Target, guanylate kinase from leotiomyceta (possibly one domain of it): MAPVRDPRPIVISGPSGVGKGTLYGLLFQRHPDTFTLSVSHTTRGPRPGEQDGVHYHFVTKDEFLALKEKNGFVENAQFGDNFYGTSKQTIEEQNKKGKTVVLDIEVEGVKQIQAQKYPARYVFIAPPSEEELEKRLRGRGTEKEESIQKRLKQAKVELDYAKTGVHDITIVNDDLETAYKKLEDFIFNSPAQETPN

Starting design, a 90-residue minibinder: EFMRFADQLIYKARSLSPEELEEFRKKLIKRLKRMAEEYEASGGRPNEQFFSEAFALFIVAYNLGFEIPEELEEFHRQVIMNYAVFRRSQ

A model of the two together, with the target as the first chain:
């Protein structure tokens, strides 16, 4: 197994509807032996067909909070009654298997990783414009105006944070293949760093 | 092989009139919504073929500039996750 060129996780963020999932999905499709998603910890019970250590690390709330107390997460969040987090150990284990971890994280998680000064590569996926993002979010669906306004408000938070210059690259996702090539070039043409720890 | 099918759909869709393209968009989104419902009803047990098809359909949607309804975002994440799992098992 060839060693990973750069063990730092790739942190991908951007507003809902911008196409982040499609971009990093292409990364997995075209480079199946190089990248992996992080297997998050969660306090949610497994759905039928989900496997511990594959889809999530399914843990109790007490186990989750114990790991959090030991600073075991690069980021964590609560959604409803359940906690989700990305552990440092999971990233290290994947790096030892020759995989670079991709993290699809909202802005609050990005801030957590940055505040810890955890070595990572930060990619922001932007819409061509705020007007185009609104058009994409409204679509021709039947979503309630309240839901659309909530998503636009959250998108504004993310776009404003990106303007502070914290990301290593901003990729405008207008044409999918063009955006993907920029992502690929960034990942493979950035200077390598030593394995963390 | 679903990715070849996706390429063929994208190619064909680009020759469609605006009205035909809108009908195709509606059918594609409806297909993805039905797949999301099947995923939930099955308790998350669909096979590799299901996830490969769903992944390809999301690729088609994004390549053609179709908006993905918010209700499909979690399904999309599950599709990507399961697609990666099946590729690792090869």
């Amino acid at each position: 197994m060839a060693p990973v060129r750069d063990p730092r996780p790739i942190v991908i963020s951007g507003p809902s509807g911008v196409g982040k999932g499609t971009l990093y999905g292409l990364l997995f499709q075209r480079h199946p032996d190089t990248f992996t998603l992080s297997v998050s910890h969660t306090t949610r019970g497994p759905r039928p067909g989900e496997q511990d250590g594959v889809h999530y690390h399914f843990v109790t709330k007490d186990e989750f909070l114990a790991l959090k107390e030991k600073n075991g997460f690069v980021e964590n969040a609560q959604f409803g009654d359940n906690f989700y987090g990305t552990s440092k150990q999971t990233i290290e284990e994947q790096n030892k298997k020759g995989k670079t971890v991709v993290l699809d994280i909202e802005v609050e998680g990005v801030k957590q990783i940055q505040a810890q000064k955890y070595p990572a590569r930060y990619v922001f996926i932007a819409p061509p414009s705020e007007e185009e993002l609104e058009k994409r979010l409204r679509g021709r669906g039947t979503e309630k105006e309240e839901s659309i306004q909530k998503r636009l408000k959250q998108a504004k938070v993310e776009l404003d944070y990106a303007k502070t210059g914290v990301h290593d690259i901003t990729i405008v996702n207008d044409d999918l293949e063009t955006a993907y090539k920029k992502l690929e070039d960034f990942i493979f043409n950035s200077p390598a760093q030593e394995t963390p720890n | 092989e679903f990715m070849r099918f996706a390429d063929q759909l994208i190619y064909k869709a680009r020759s469609l009139s605006p009205e035909e393209l809108e009908e195709f968009r509606k059918k594609l989104i409806k297909r993805l919504k039905r797949m999301a419902e099947e995923y939930e009803a099955s308790g998350g047990r669909p096979n590799e073929q299901f996830f490969s098809e769903a992944f390809a359909l999301f690729i088609v949607a994004y390549n053609l500039g179709f908006e993905i309804p918010e209700e499909l975002e979690e399904f999309h994440r599950q599709v990507i996750m399961n697609y990666a799992v099946f590729r690792r098992s090869q």

The site ran from the target's glycine-rich loop, Ser16 to Gly19, along the helix from Gly21 to Gln29, and across to the Pro48 and His55 loops. The target's Arg136, Arg151 and Leu176 bordered it. The binder met this surface mainly with helix 3, helix 4 and the loop between them. All structures and binding changes below were computed from modelled complexes, and none was measured.

With E73N+Y83S+R87I, the target was predicted to be held about as tightly as by the starting design, which remained the parent. In helix 4, Glu73 lost a hydrogen bond to target Ser16 and a salt bridge to target Arg151, and Tyr83 gave up its packing on target Gln29. The pose shifted, bringing binder Ile87 against that glutamine and binder Glu67 into a salt bridge with the arginine, which may have offset the losses.

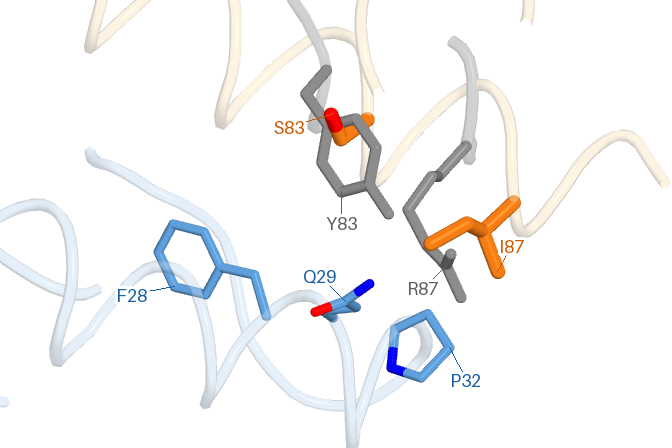
R87I and Y83S near target Phe28, Gln29 and Pro32, with old side chains gray, new ones orange and target residues blue. In every panel, a dashed line is a polar contact in that particular model; the discussion ignores those that don't recur across predictions.

The E40Q+E67R+R88F mutant's affinity was estimated to be lower than the parent's, and no reliable complex emerged. Binder Glu40 and Arg88 had made little or no contact, whereas Glu67, in the loop before helix 4, had rested on target Arg136 and Gly139. Charge reversal beside an arginine was the most plausible cause.

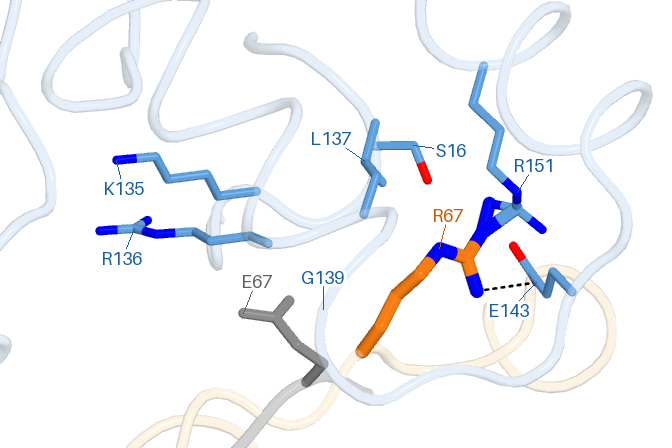
E67R with target Arg136, Gly139, Glu143 and Arg151.

F55P+Y62D+N63L, all in helix 3, weakened predicted binding and left the pose uncertain. Binder Phe55 had covered target Gly25 and Gln29, and binder Tyr62 had lain on target Gly19, Thr22 and Leu176, which Asn63 only grazed. Proline could have disrupted the helix, and aspartate put a short, charged group where a broad ring had been.

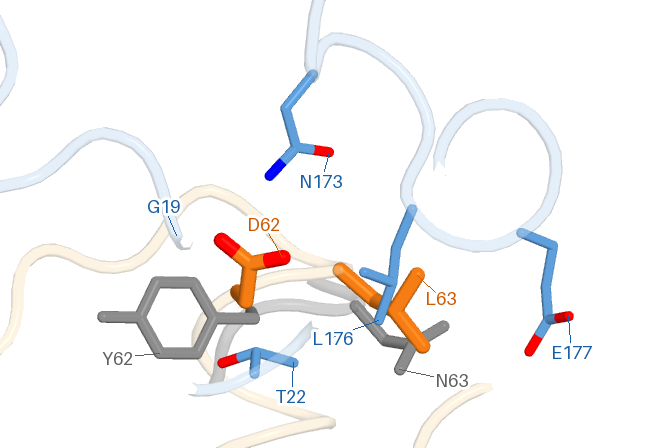
Y62D and N63L with target Gly19, Thr22 and Leu176.

With A84L, the target was expected to be held more tightly, and this mutant became the parent. Ala84, late in helix 4, had made no lasting contact, but leucine reached target Phe28, a good partner for a nonpolar side chain. The pose also adjusted: binder Tyr62 packed against target Gly25, Asn63 hydrogen-bonded to target Gln29, and the Phe66 backbone bonded to target Thr22. The gain could thus have come from both the new packing and the reseating.

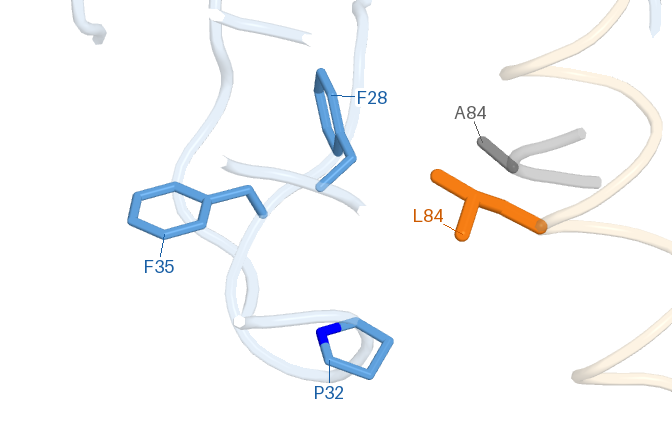
A84L with target Phe28, Pro32 and Phe35.

The affinity of R77K+M81H+N82S was estimated to be far below the parent's, with no dependable pose. In helix 4, Arg77 had packed on target Leu37 and formed a salt bridge with target Asp104. Binder Met81 had lain against target Leu37 and Val39, and Asn82 had hydrogen-bonded to target His55. Histidine seemed a poor substitute for flexible methionine on that nonpolar strand, though this mutant alone could not separate the mutations.

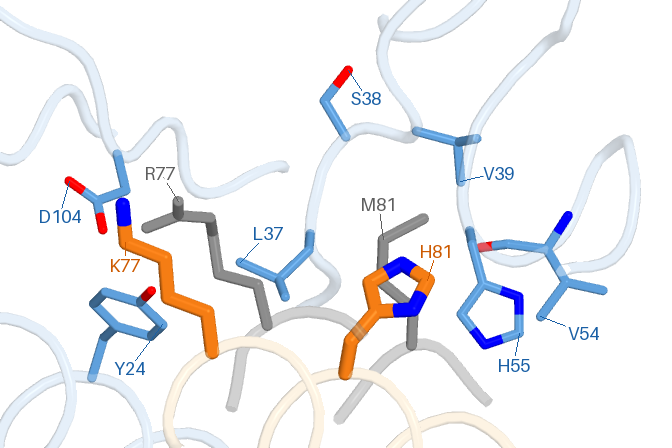
M81H and R77K with target Leu37, Val39, His55 and Asp104.

F66A+E67Q+L84F in the binder reduced computed binding. Ala66 lacked the backbone bond to target Thr22, and Gln67, like the glutamate before it, only brushed the target. Binder Phe84 still reached target Phe28 and added Gln29, but the pose moved, taking binder Ile59 off target Gln29 and binder Tyr62 off target Gly25 and Leu26. The larger ring evidently did not make up for these losses.

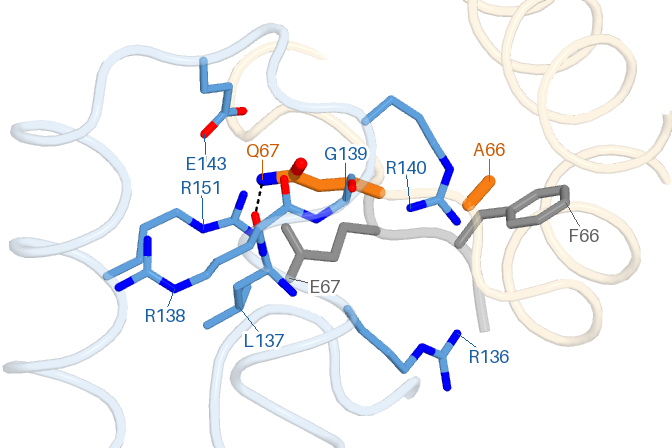
E67Q and F66A near target Arg136, Leu137 and Gly139, with the old binder laid onto the new pose.

With I29F+R77K+N82S, a tighter hold on the target was predicted, and this became the parent. Binder position 29, in helix 2, stayed out of contact. Lys77 kept arginine's contacts with target Leu37 and Asp104, and Ser82 kept the bond to target His55. Binder Glu67 gained a hydrogen bond to the target's Gly17 backbone, but the contacts did not show which mutation helped. With R77K and N82S tolerated here, M81H became the likely cause of the earlier drop.

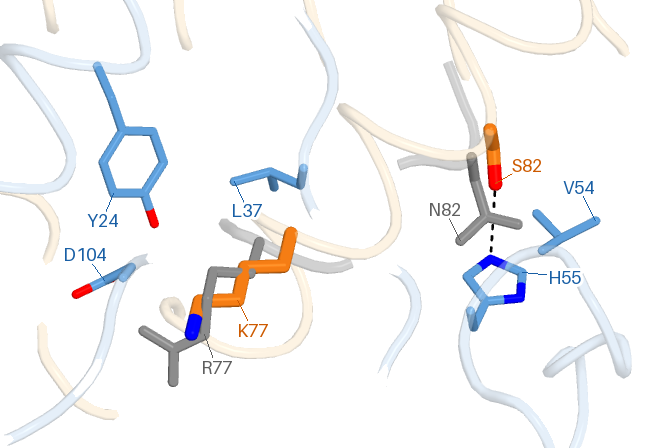
R77K and N82S with target Leu37, His55 and Asp104.

The Y39I+I80E+L84K mutant's estimated affinity fell far below the parent's, and its placement was unresolved. Tyr39, in binder helix 2, had hydrogen-bonded to the target's Gly49 backbone, which an isoleucine side chain cannot do. Binder Ile80 had packed against target Tyr24, Phe28 and Leu37, with Leu84 also on Phe28. Burying charges against this hydrophobic patch was probably costly.

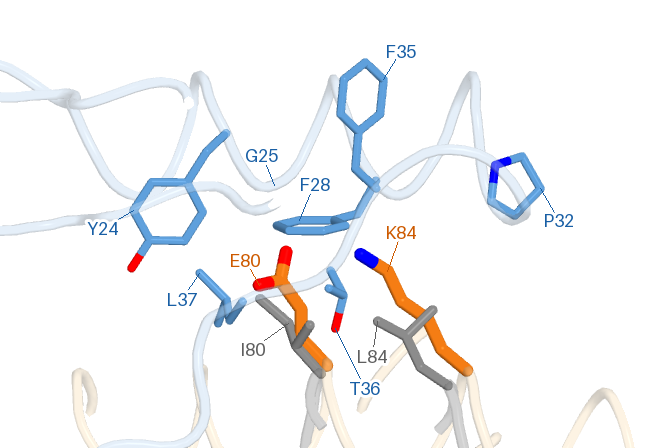
I80E and L84K near target Tyr24, Phe28 and Leu37, with the mutant laid onto the parent's pose.

Q78F, in helix 4, weakened modelled binding. Glutamine had hydrogen-bonded to target Glu50 and packed on target His55, while phenylalanine packed on both without the bond. The pose shifted, and although binder Phe55 gained packing, Ile59 left target Gln29 and Tyr62 left target Gly25 and Leu26. The lost bond or the displaced helix 3 could have outweighed the ring's contribution in this background.

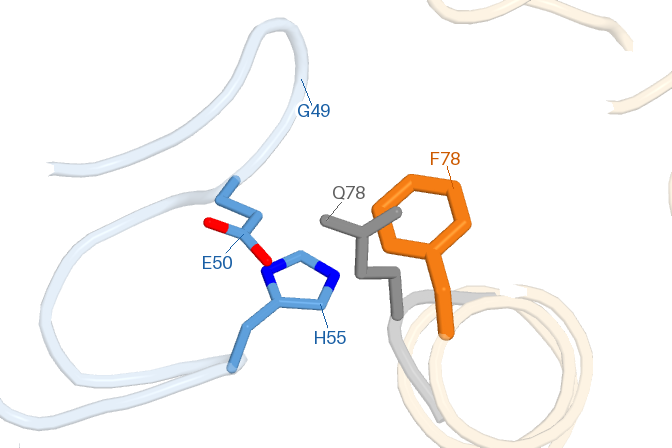
Q78F with target Gly49, Glu50 and His55.

With F24Y+M81K+R87K, the target was expected to be held more weakly. Binder position 24 made no contact either way. Lys81 kept methionine's packing on target Leu37 and added packing on target His55 and a hydrogen bond to its backbone. Binder Lys87, however, lost the packing on target Pro32 and the salt bridge to target Asp33 that arginine had made, the most visible explanation for the decline.

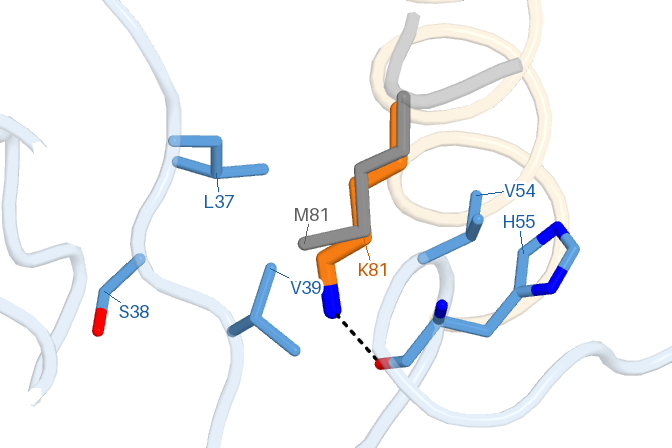
M81K with target Leu37, Val54 and His55.

The affinity of G43L+I59H+F66N was estimated to be lower than the parent's. Binder His59 kept the packing on target Gln29 and added a hydrogen bond, and Asn66 retained the backbone bond to target Thr22. Leu43 lost the backbone-to-backbone bond that glycine had made with target Gly49. Glycine can adopt conformations that are unfavorable for leucine, so this binder loop may have needed that freedom.

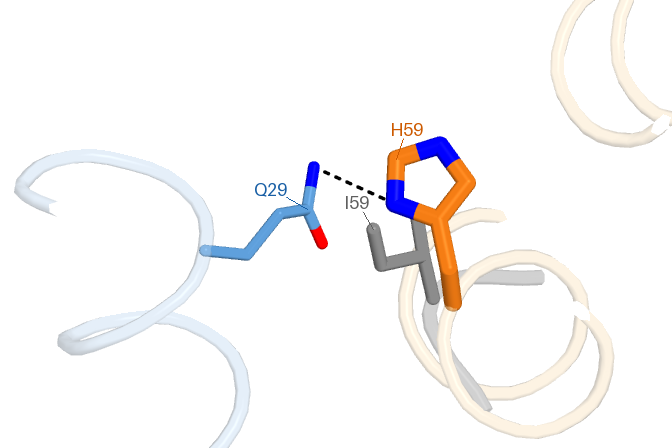
I59H with target Gln29.

Y62F+E67D+S82A in the binder greatly weakened predicted binding. Phe62 moved from target Gly25 and Leu26 toward Gly19, Asn173 and Leu176. The shorter Asp67 lost glutamate's bond to the target's Gly17 backbone and its salt bridge to target Arg140, and Ala82 had no hydroxyl for target His55. The shifted pose also broke the hydrogen bonds from binder Asn63 and Phe66. Modest substitutions had together removed much of the polar anchoring.

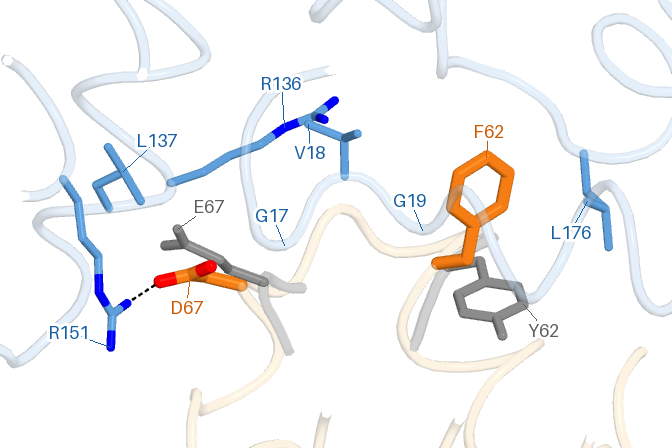
Y62F and E67D near target Gly17, Gly19, Arg136 and Leu176, with the old binder laid onto the new pose.

With Y62H+M81Q+V85P, a far weaker hold was predicted, and no trustworthy pose was found. Binder Tyr62 had covered target Thr22, Gly25 and Leu26, Met81 had packed on target Leu37, and Val85 had only skimmed target Val54. Histidine offered a smaller, more polar ring, and glutamine less nonpolar surface, while proline may have distorted the end of helix 4.

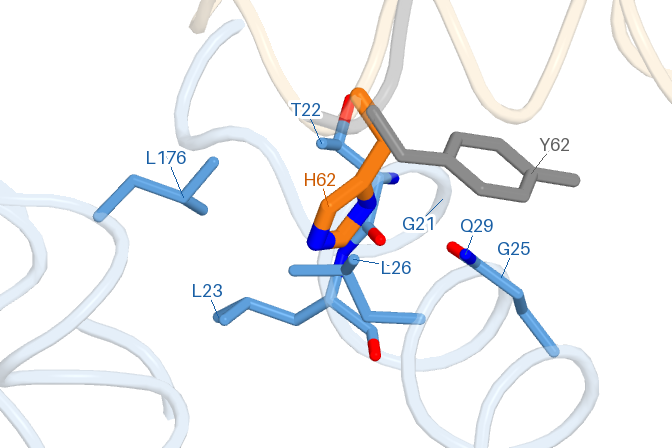
Y62H near target Thr22, Gly25 and Leu26, with the mutant laid onto the parent's pose.

The F66I+K77R+S82T mutant's affinity was estimated to be below the parent's. Binder Thr82 preserved the bond to target His55, but Ile66 lost the one to target Thr22. The restored Arg77 turned from target Leu37 and Asp104 toward Tyr56 and the backbones of Ser38 and His55. Binder Glu67 also lost its bond to target Gly17, and Leu84 left target Phe28, suggesting a loosening along much of the interface.

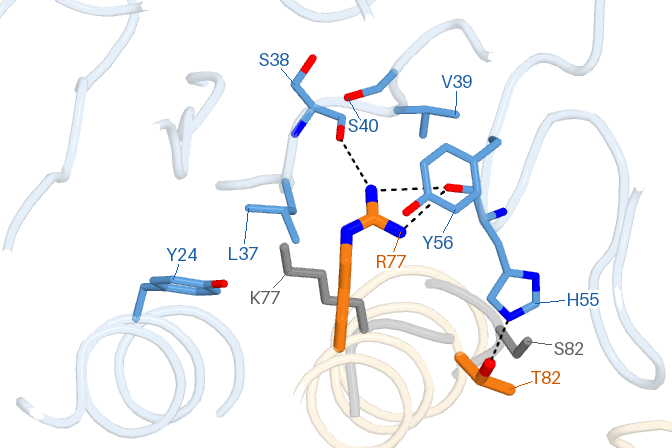
K77R and S82T with target Leu37, Ser38, His55 and Tyr56.

G43L+E67H+I80L lowered computed binding. Binder Leu80 kept isoleucine's hydrophobic partners, but Leu43 again lost the bond to target Gly49. Binder His67 exchanged the contacts with target Gly17 and Arg140 for packing on Leu176, and the bond from binder Phe66 to target Thr22 disappeared. The changes in the two binder loops looked more damaging than the isomer swap in helix 4.

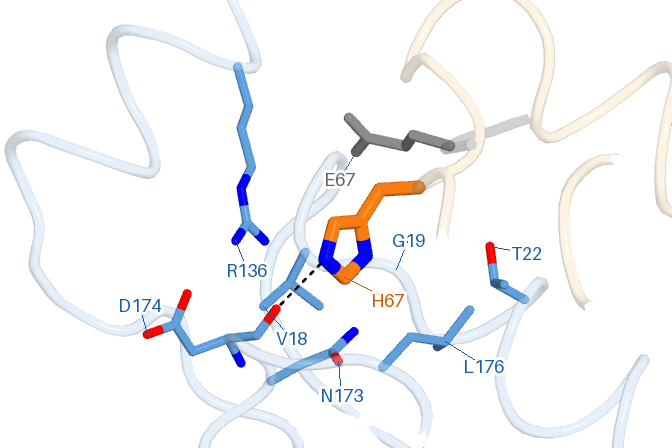
E67H with target Gly19, Thr22, Arg136 and Leu176.

With I59H+I80E+S82N, the target was expected to be held far more weakly, and the complex could not be placed reliably. Binder His59 and Asn82 had each formed hydrogen bonds in earlier designs, to target Gln29 and His55 respectively. That pointed to Glu80, which again put a carboxylate against target Tyr24, Phe28 and Leu37.

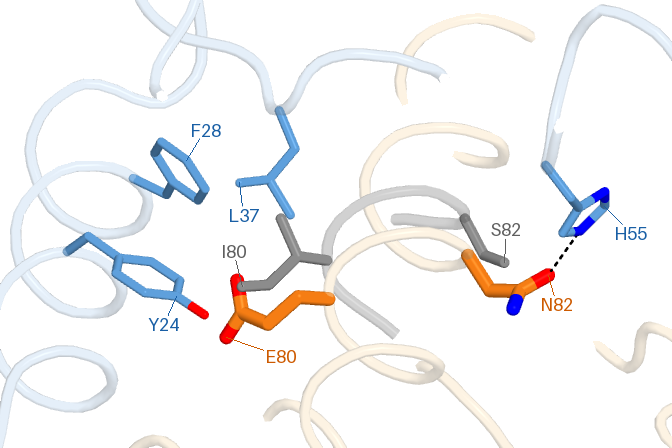
I80E and S82N with target Tyr24, Phe28, Leu37 and His55.

The affinity of Q78F+V79A+M81K was estimated to be higher than the parent's, and the mutations were kept. Binder Phe78 again traded the bond to target Glu50 for packing, Lys81 again engaged target Leu37 and His55, and position 79 made no contact. This time the helix 3 contacts and binder Arg87 stayed in place, and binder Tyr39 gained hydrogen bonds to target Arg47 and Glu50. Since Q78F had been unfavorable alone, the benefit appeared to depend on the combination.

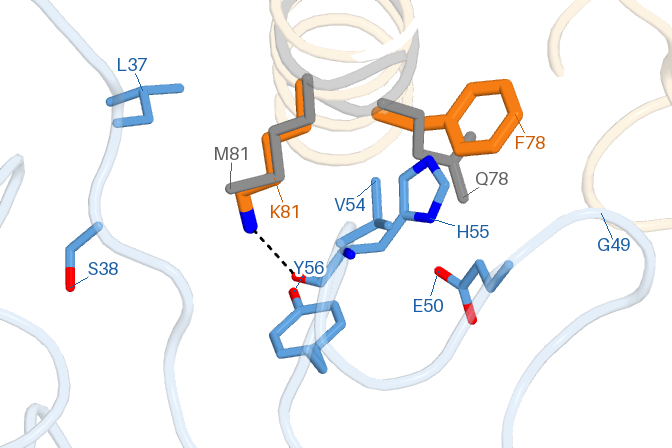
M81K and Q78F with target Leu37, Glu50 and His55.

That mutant was the best design, with a confidently modelled interface and predicted binding far stronger than at the start. It carried I29F+R77K+Q78F+V79A+M81K+N82S+A84L.

Final design: EFMRFADQLIYKARSLSPEELEEFRKKLFKRLKRMAEEYEASGGRPNEQFFSEAFALFIVAYNLGFEIPEELEEFHKFAIKSYLVFRRSQ

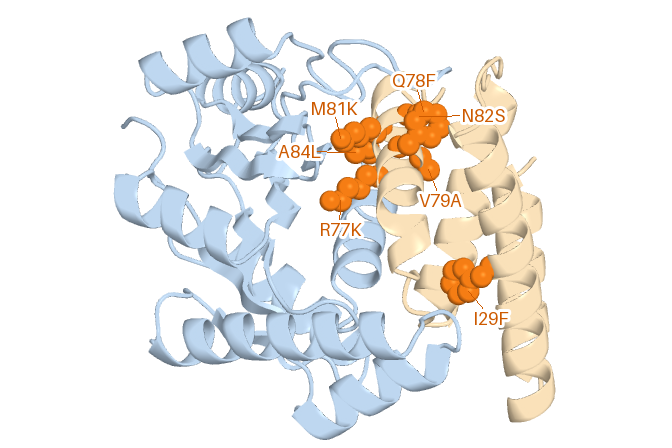
The whole final complex, with the target pale blue, the binder pale orange and the side chains that differ from the start as orange spheres.

The predictions favored a binder whose helix 4 laid aliphatic side chains on the target's Tyr24, Phe28 and Leu37 patch, with isoleucine at 80 and leucine at 84, the only gain traced to a single mutation. Alongside these, they favored long, flexible binder residues: Lys77 reaching target Asp104, and Lys81 crossing target Leu37 to the His55 backbone. A small hydrogen-bonding residue at 82 suited target His55, and binder Arg87 suited target Pro32 and Asp33. Phenylalanine at 78 was favored only together with Ala79 and Lys81.

Elsewhere, the preferred designs kept binder Tyr62 over target Thr22, Gly25 and Leu26, and binder Ile59 and Asn63 on target Gln29. They also kept Phe66 and Glu67 near the target's glycine-rich loop, binder Glu70 paired with target Arg151, and binder Tyr39 and Glu74 facing target Arg47. The predictions argued against charge at binder positions 80 and 84, histidine at 81, prolines in the contact helices, and replacing Gly43, Tyr62, Phe66 or Glu67, although these were all inferences from combined mutations.